Mutating a helical minibinder against a Burkholderiaceae matrix protein

A phenylalanine in a target loop, next in sequence to a tyrosine and a glutamine, sat within the binding site on this Burkholderiaceae matrix protein. Other aromatic and charged residues lay around it, facing helices 1 and 2 of a 91-residue binder. Nothing was measured at the bench: all structures and effects on binding were computed.

Target sequence: MEPLTVASKAIGPVKAAITYFWRKWFPPRLGYRMAPSNILEIIGPYVHEPKVIEVLGQPHERHNQSAAYRFANALLQVNYDGDFVESVALVSLRLTWPNRFQIFPFRFKLGSSRFSDTCEIDENGDLDLRVNFSTKFFCLWNTQYFGHPGRYLYYSFALLEAATYPLVRMPKAAYEAAERLHIERGAKLRTVDSKFNAVMVSTKEDELFAFDFTMFN

Starting binder: MDREYEYAAQNIFLFIRLARRAGRRGDPELREEYERWVLRHIRDFYAYMRRSGRRTERSDEIYAEIIEAFDRAGLDELRAIFQELYARLRR

The predicted pose of the binder on its target:
Amino acid sequence: MEPLTVASKAIGPVKAAITYFWRKWFPPRLGYRMAPSNILEIIGPYVHEPKVIEVLGQPHERHNQSAAYRFANALLQVNYDGDFVESVALVSLRLTWPNRFQIFPFRFKLGSSRFSDTCEIDENGDLDLRVNFSTKFFCLWNTQYFGHPGRYLYYSFALLEAATYPLVRMPKAAYEAAERLHIERGAKLRTVDSKFNAVMVSTKEDELFAFDFTMFN
Amino acid sequence: MDREYEYAAQNIFLFIRLARRAGRRGDPELREEYERWVLRHIRDFYAYMRRSGRRTERSDEIYAEIIEAFDRAGLDELRAIFQELYARLRR
Repeated sequence: MEPLTVASKAIGPVKAAITYFWRKWFPPRLGYRMAPSNILEIIGPYVHEPKVIEVLGQPHERHNQSAAYRFANALLQVNYDGDFVESVALVSLRLTWPNRFQIFPFRFKLGSSRFSDTCEIDENGDLDLRVNFSTKFFCLWNTQYFGHPGRYLYYSFALLEAATYPLVRMPKAAYEAAERLHIERGAKLRTVDSKFNAVMVSTKEDELFAFDFTMFN
Repeated sequence: MDREYEYAAQNIFLFIRLARRAGRRGDPELREEYERWVLRHIRDFYAYMRRSGRRTERSDEIYAEIIEAFDRAGLDELRAIFQELYARLRR
């Protein structure tokens, strides 16, 4: 079956048979495994690199202090400071499935929860989000502290649109505002509410949300 | 960073809001889970304040805002715990 756009009742039985055949002889994700829904409870800041390799194996790509792990349902970037994880960024590739990533302890769901769940909105329904961008991506994020004395954690929830992985679309208002105001990277942009598809967990509050999609080619 | 108790306060406000939302949705188990996080952050707030030494005008303002949030949410037991711990701090 070559046509990907064919949708008819006559296609249903054929599609079912092809799906069965592919699952039987070609495991799902063509060699990529599924990331467990609790992956950020296993791999996160303060974890030692040998432990990450023990749990996840060798990275698919390594570039400077960053390691990329490609999953069928997610892209995971592990950033090290020496031998220890400084931050981990997770981008969901499955936004419409019932098994979205749920981020403990907030129970926010990537692809479903909104920035208004993480911070207050004004009388117009707008909120302040930090912005990062390049020719290949646009990112809005908000950072929420969740830690305890002696063990700081910062959760950055992000709407991340990338040319290479076009999973979500940024609100037009965000593009227009950033362009009109000539916003610097990392600055706050007052914009409309939206859902988020990504999260970074870090030991550092002030890091730009940075994700190197080139490591996942 | 200089005022780490403000981070704990952010979480107190967040989990109060989430607990109220869970209550409106008729999910008492989730509301209770969020209330446990409120309590944890009340304790963290106290721990941070003890390390910084004493109450300030800024911390008193945040205290008052948290009390109002508890009152709006009807979380009387948690408010009482927070008030008791704050009262133990030096002026």

Each mutant was made from, and compared with, the best design so far, called the reference. All mutations were in the binder, and every residue numbered above 100 belongs to the target.

The first mutant changed F to E at position 15, where the helix 1 ring had rested against F106 and F146. It was predicted to bind far worse. No reliable complex emerged, probably because a carboxylate pays heavily to shed water between aromatic rings.

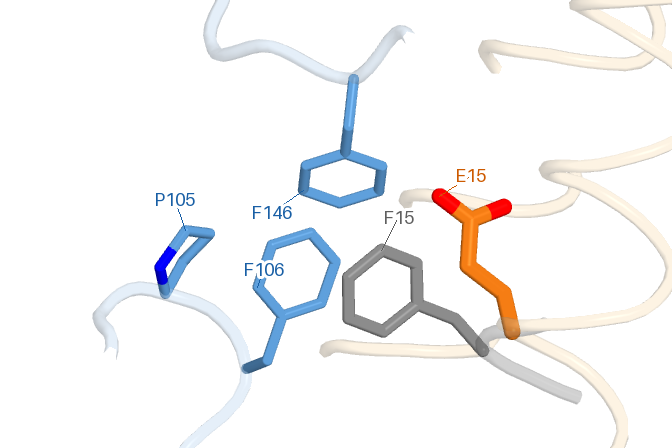
F to E at position 15 near target P105, F106 and F146, with the old side chain gray, the new one orange and target residues blue, as in all close-ups. Dashes in these pictures mark polar contacts in a single prediction; the discussion ignores those that don't recur across predictions.

The next combined Q to L at position 10, N to T at 11 and D to I at 44. Q10 had grazed Q144 and Y145, N11 had hydrogen-bonded to Q144 and the Y145 backbone, and D44 on helix 2 had lain against H148 and P149. In silico, affinity declined relative to the reference. L10 met Y145, T11 met F146 and I44 only brushed P149, while E4 left Y152. Losing the N11 hydrogen bonds may have mattered, though no mutation was isolated.

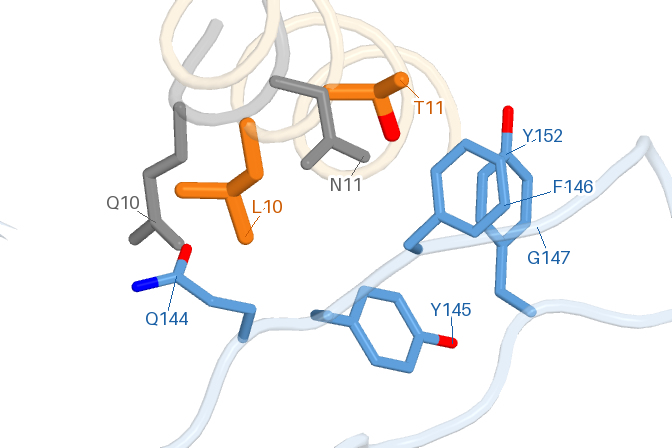
N to T at position 11 and Q to L at 10, with target Q144, Y145, F146, G147 and Y152.

Another mutant carried L to V at position 14, R to E at 21 and L to Y at 30. L14 had touched F106 and Q144, R21 had formed a salt bridge with D117, and L30 had skimmed R107. With these mutations, the predicted interaction was badly undermined, leaving no dependable pose. A shorter side chain at 14 and an acid facing D117 were both plausible causes.

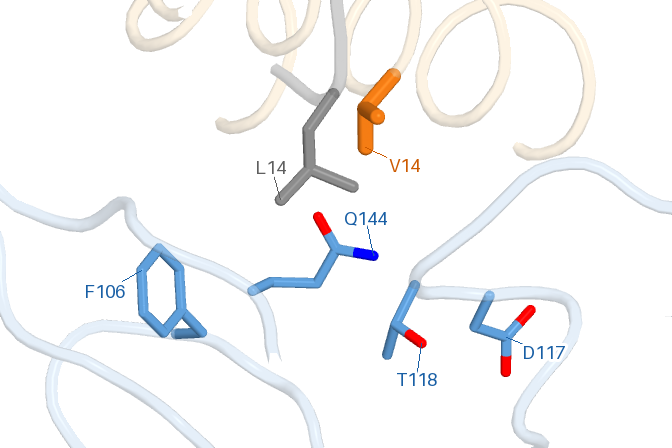
L to V at position 14, with target F106, D117, T118 and Q144.

E to P at position 4 was paired with Y to R at 34. E4, early in helix 1, had hydrogen-bonded to Y152, and Y34 on helix 2 to the F106 backbone. The mutant was expected to bind worse. R34 kept the backbone bond, but P4 made no lasting contact and Y7 left E205. Proline, which lacks a backbone NH, may have disturbed the start of the helix, although R34 could also have contributed.

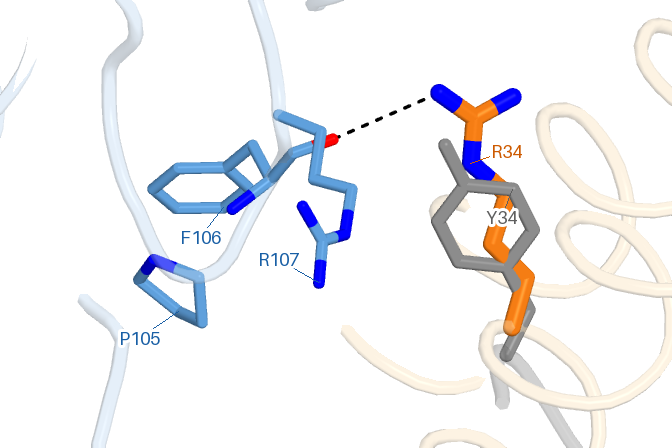
Y to R at position 34, with target P105, F106 and R107.

Y to F at position 7 removed the hydroxyl from a ring that had lain against Y145 and hydrogen-bonded to E205. Computed affinity was on par with the reference. F7 stayed against both residues and also reached Y154, suggesting that the hydrogen bond added little. The mutation was not kept.

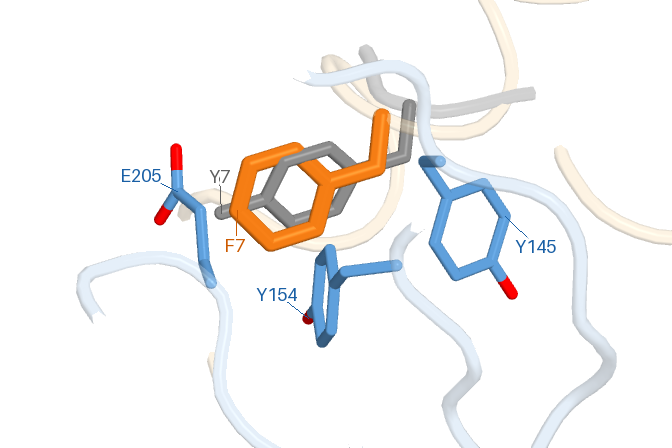
Y to F at position 7, with target Y145, Y154 and E205.

L to R at position 14 came with R to T at 17. L14 had contacted F106 and Q144, while R17 had only skirted the stretch from D117 to E120. The pair severely weakened the modelled interaction, and no trustworthy pose was found. A charge pressed against F106 was a likely liability, but the effect of T17 could not be separated from it.

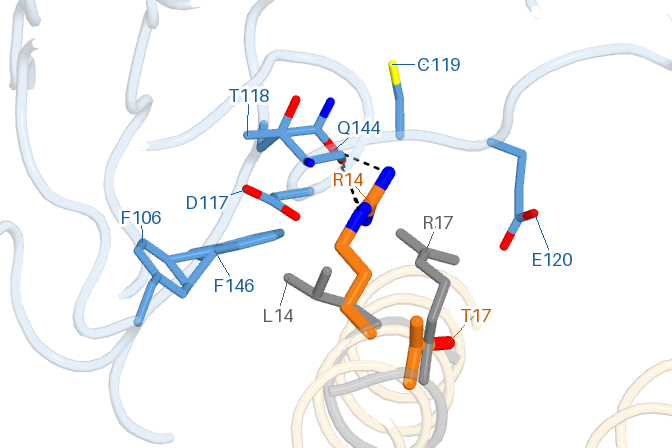
L to R at position 14 and R to T at 17, with target F106, D117 to E120, Q144 and F146.

L to D at position 30 placed an acid on helix 2, where leucine had made slight contact with R107. This mutant was predicted to bind worse. D30 did form a salt bridge with R107, and R17 gained a hydrogen bond to Q144, but E4 lost Y152 and Y7 its bond to E205. The contacts gave no clear explanation, though aspartate's poor helix propensity may have played a part.

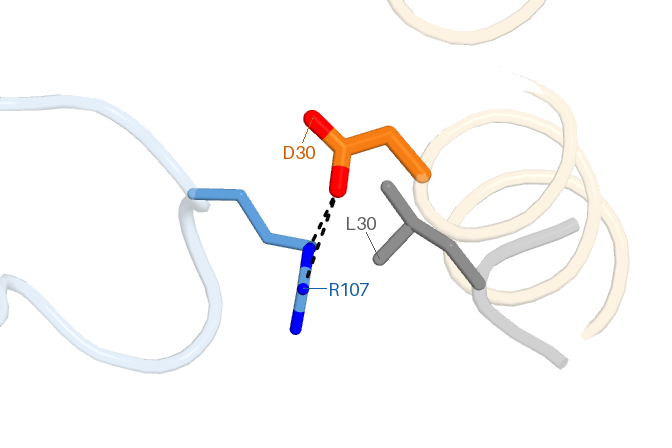
L to D at position 30, with target R107.

N to L at position 11 was tried with R to H at 17. N11 had bonded to Q144 and the Y145 backbone, and R17 had lain loosely along D117 to E120. In silico, affinity fell far below that of the reference, with no convincing complex. Leucine cannot replace an amide's hydrogen bonds, which was one possible cause alongside the shorter H17.

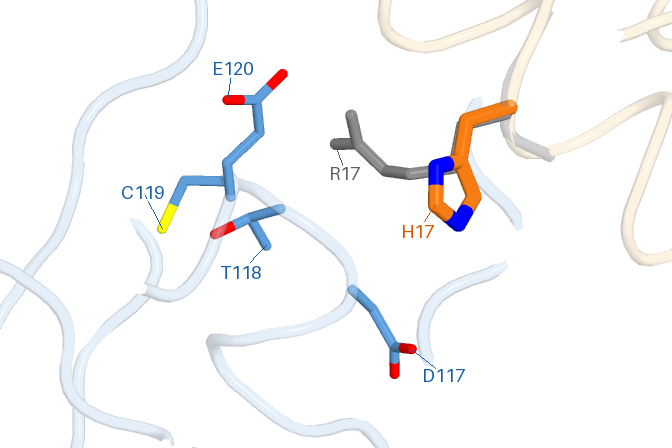
R to H at position 17, with the mutant laid onto the earlier design's pose beside target D117 to E120.

Y to K at position 7 replaced the ring that had contacted Y145 and hydrogen-bonded to E205. Owing to this mutation, the predicted interaction was reinforced. K7 still lay along Y145 and now formed a salt bridge with E205. Lysine seemed to suit both neighbours, offering a hydrocarbon stem to the ring and a charge to the acid. This mutant became the reference.

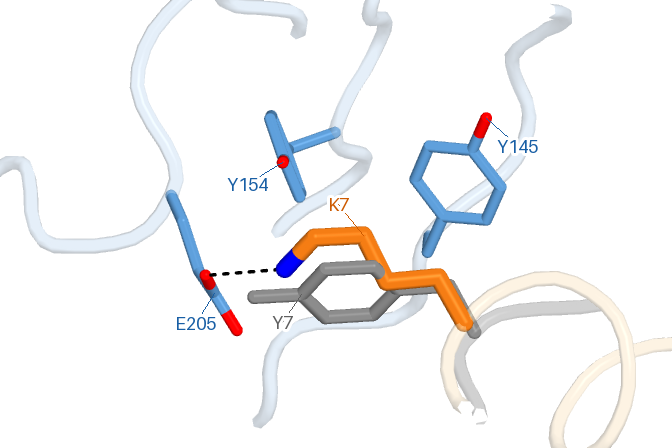
Y to K at position 7, with target Y145, Y154 and E205.

R to W at position 21 was combined with R to L at 40. R21 had paired with D117, and R40 on helix 2 had touched H148 and hydrogen-bonded to the G147 backbone. The mutant was expected to bind much worse. Neither new residue held on to the target, and R17 lost a salt bridge to E120 that was present in the reference. Greasy side chains were probably poor replacements at these polar contacts.

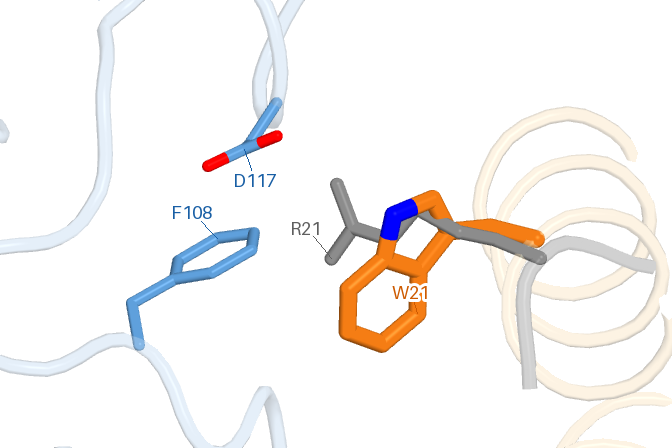
R to W at position 21, with target F108 and D117.

Q to R at position 10 accompanied R to S at 40. Q10 had been marginally in touch with Q144 and Y145, while R40 had engaged G147 and H148. Modelled affinity roughly matched the reference, which was retained. R10 lay against Y145 and hydrogen-bonded to it, whereas S40 made no persistent contact. Either R40 was dispensable, pointing to W21 as the previous mutant's main problem, or R10 made up for its loss.

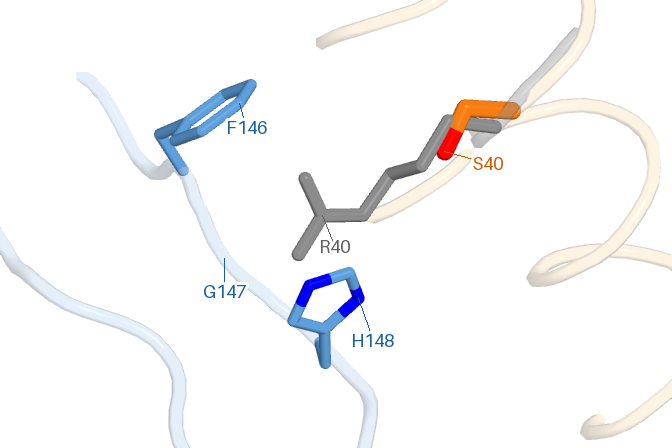
R to S at position 40, with target F146, G147 and H148.

The next mutant had L to F at position 18, E to G at 33 and A to I at 47. L18 had rested on F108, E33 had formed a salt bridge with R107, and A47 had just reached P149. Together the mutations greatly undermined the predicted interaction, and no credible pose remained. Crowding by the larger residues, the missing acid or a glycine loosening helix 2 could each have been responsible.

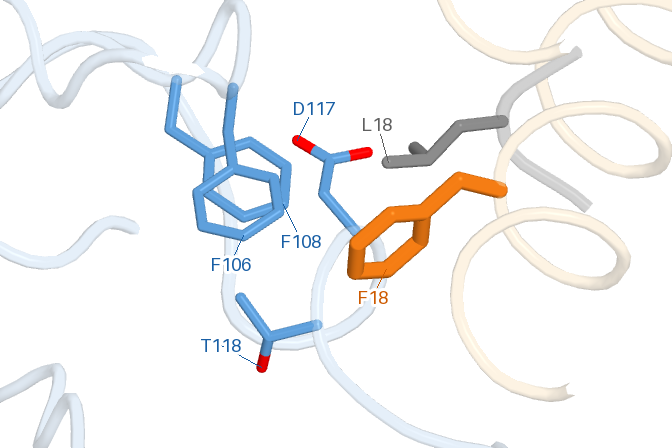
L to F at position 18, with target F106, F108, D117 and T118.

R to F at position 17 was made alone. In the current reference, R17 had touched C119, hydrogen-bonded to the D117 backbone and paired with E120. The mutant was predicted to bind far worse. F17 lay across T118, C119 and E120, and binder R25 gained a salt bridge to D117, but these apparently did not repay the lost polar bonds.

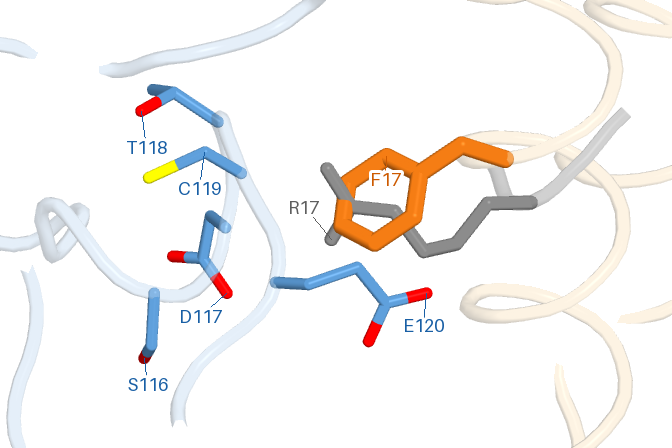
R to F at position 17, with target S116 to E120.

K to Q at position 7 was joined by N to E at 11. K7 had bridged to E205, and N11 had bonded to Q144 and the Y145 backbone. In silico, affinity dropped steeply relative to the reference, and the binder could not be placed reliably. The pair removed a positive charge and turned a hydrogen-bond donor into an acid, either of which might have hurt.

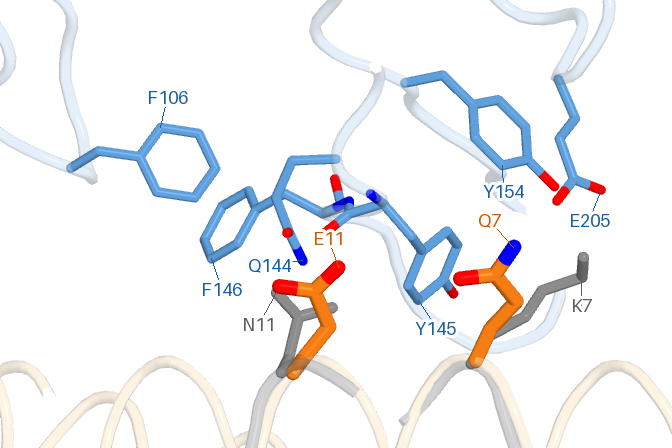
N to E at position 11 and K to Q at 7, with the mutant laid onto the earlier design's pose beside target F106, Q144, Y145, F146, Y154 and E205.

L to W at position 14 was paired with R to F at 17. L14 had met F106 and Q144, and R17 had bonded to D117 and E120. With both mutations, the modelled interaction was strengthened, and the mutant became the reference. W14 kept leucine's partners, added F146 and F157, and hydrogen-bonded to the T118 backbone. F17 covered D117 to E120, and N11 switched its backbone bond from Y145 to G147. Since F17 alone had fared badly, W14 made the difference, probably by filling more of the aromatic patch while its NH found a partner. W14 was never tried without F17.

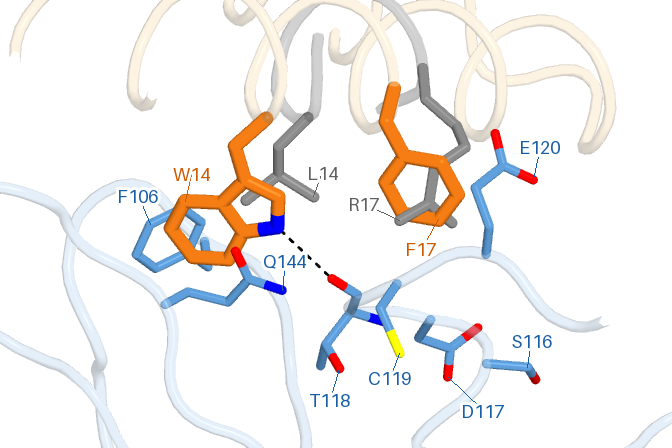
L to W at position 14 and R to F at 17, with target F106, S116 to E120 and Q144.

R to K at position 21 came with Y to F at 34 and H to F at 41. R21 had engaged the S116 backbone and D117, while Y34 had rested on F106, and H41, also on helix 2, on F146. The mutant was expected to bind better and became the reference. K21 kept only the S116 bond, F34 and F41 kept their predecessors' partners, and W14 traded F146 for F108. Less polar rings may have suited the target's phenylalanines, but no single mutation could be credited.

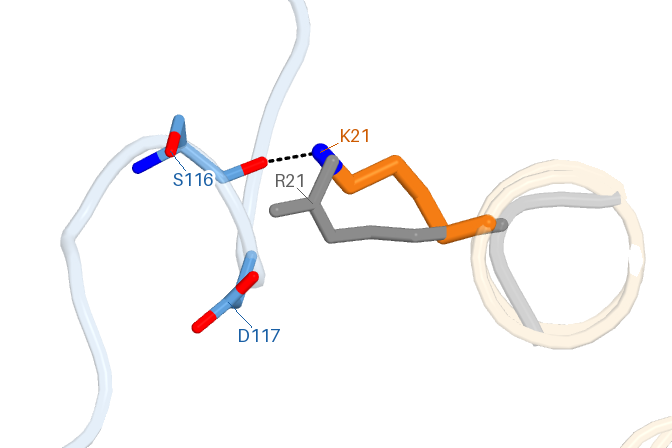
R to K at position 21, with target S116 and D117.

G to A at position 23 and Y to H at 46 altered residues on helices 1 and 2 that had no sustained contact with the target. Computed affinity was level with the reference. Neither new residue engaged the target, which probably explained the lack of change, and neither was kept.

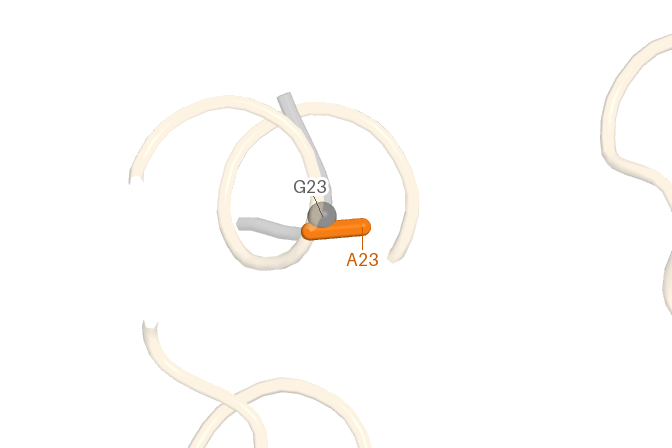
G to A at position 23, with no target residue near enough to be drawn.

The best design overall therefore carried K7, W14, F17, K21, F34 and F41. It was predicted to bind far better than the starting binder, with a confidently modelled interface.

Final binder: MDREYEKAAQNIFWFIFLARKAGRRGDPELREEFERWVLRFIRDFYAYMRRSGRRTERSDEIYAEIIEAFDRAGLDELRAIFQELYARLRR

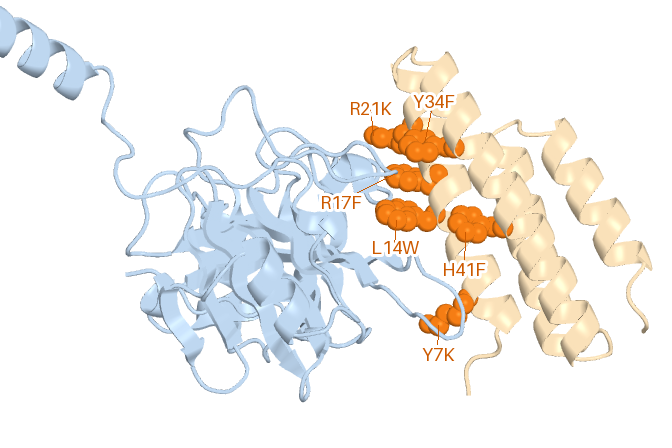
The whole final complex, with the target pale blue, the binder pale orange and side chains that differ from the start as orange spheres.

For this target, the predictions favored a hydrophobic, largely aromatic core against P105, F106, F108 and F146, supplied by binder W14, F15, L18, F34, W37 and F41. Position 14 did best with a large ring that could also donate a hydrogen bond to the T118 backbone. Around that core, they favored lysine at 7 between Y145 and E205, and asparagine at 11, whose replacements all fared worse, though always alongside other mutations. The best design also met the target's charges with R20 at E120, R25 at D117 and E33 at R107, and kept a basic residue at 21.

The predictions argued against an acid at 15, against phenylalanine at 17 without W14 and, less certainly, against a small or charged residue at 14 or an acidic or bulky aromatic one at 21. They also gave no automatic reward for a new salt bridge, favoring the one made from position 7 but not the one from position 30.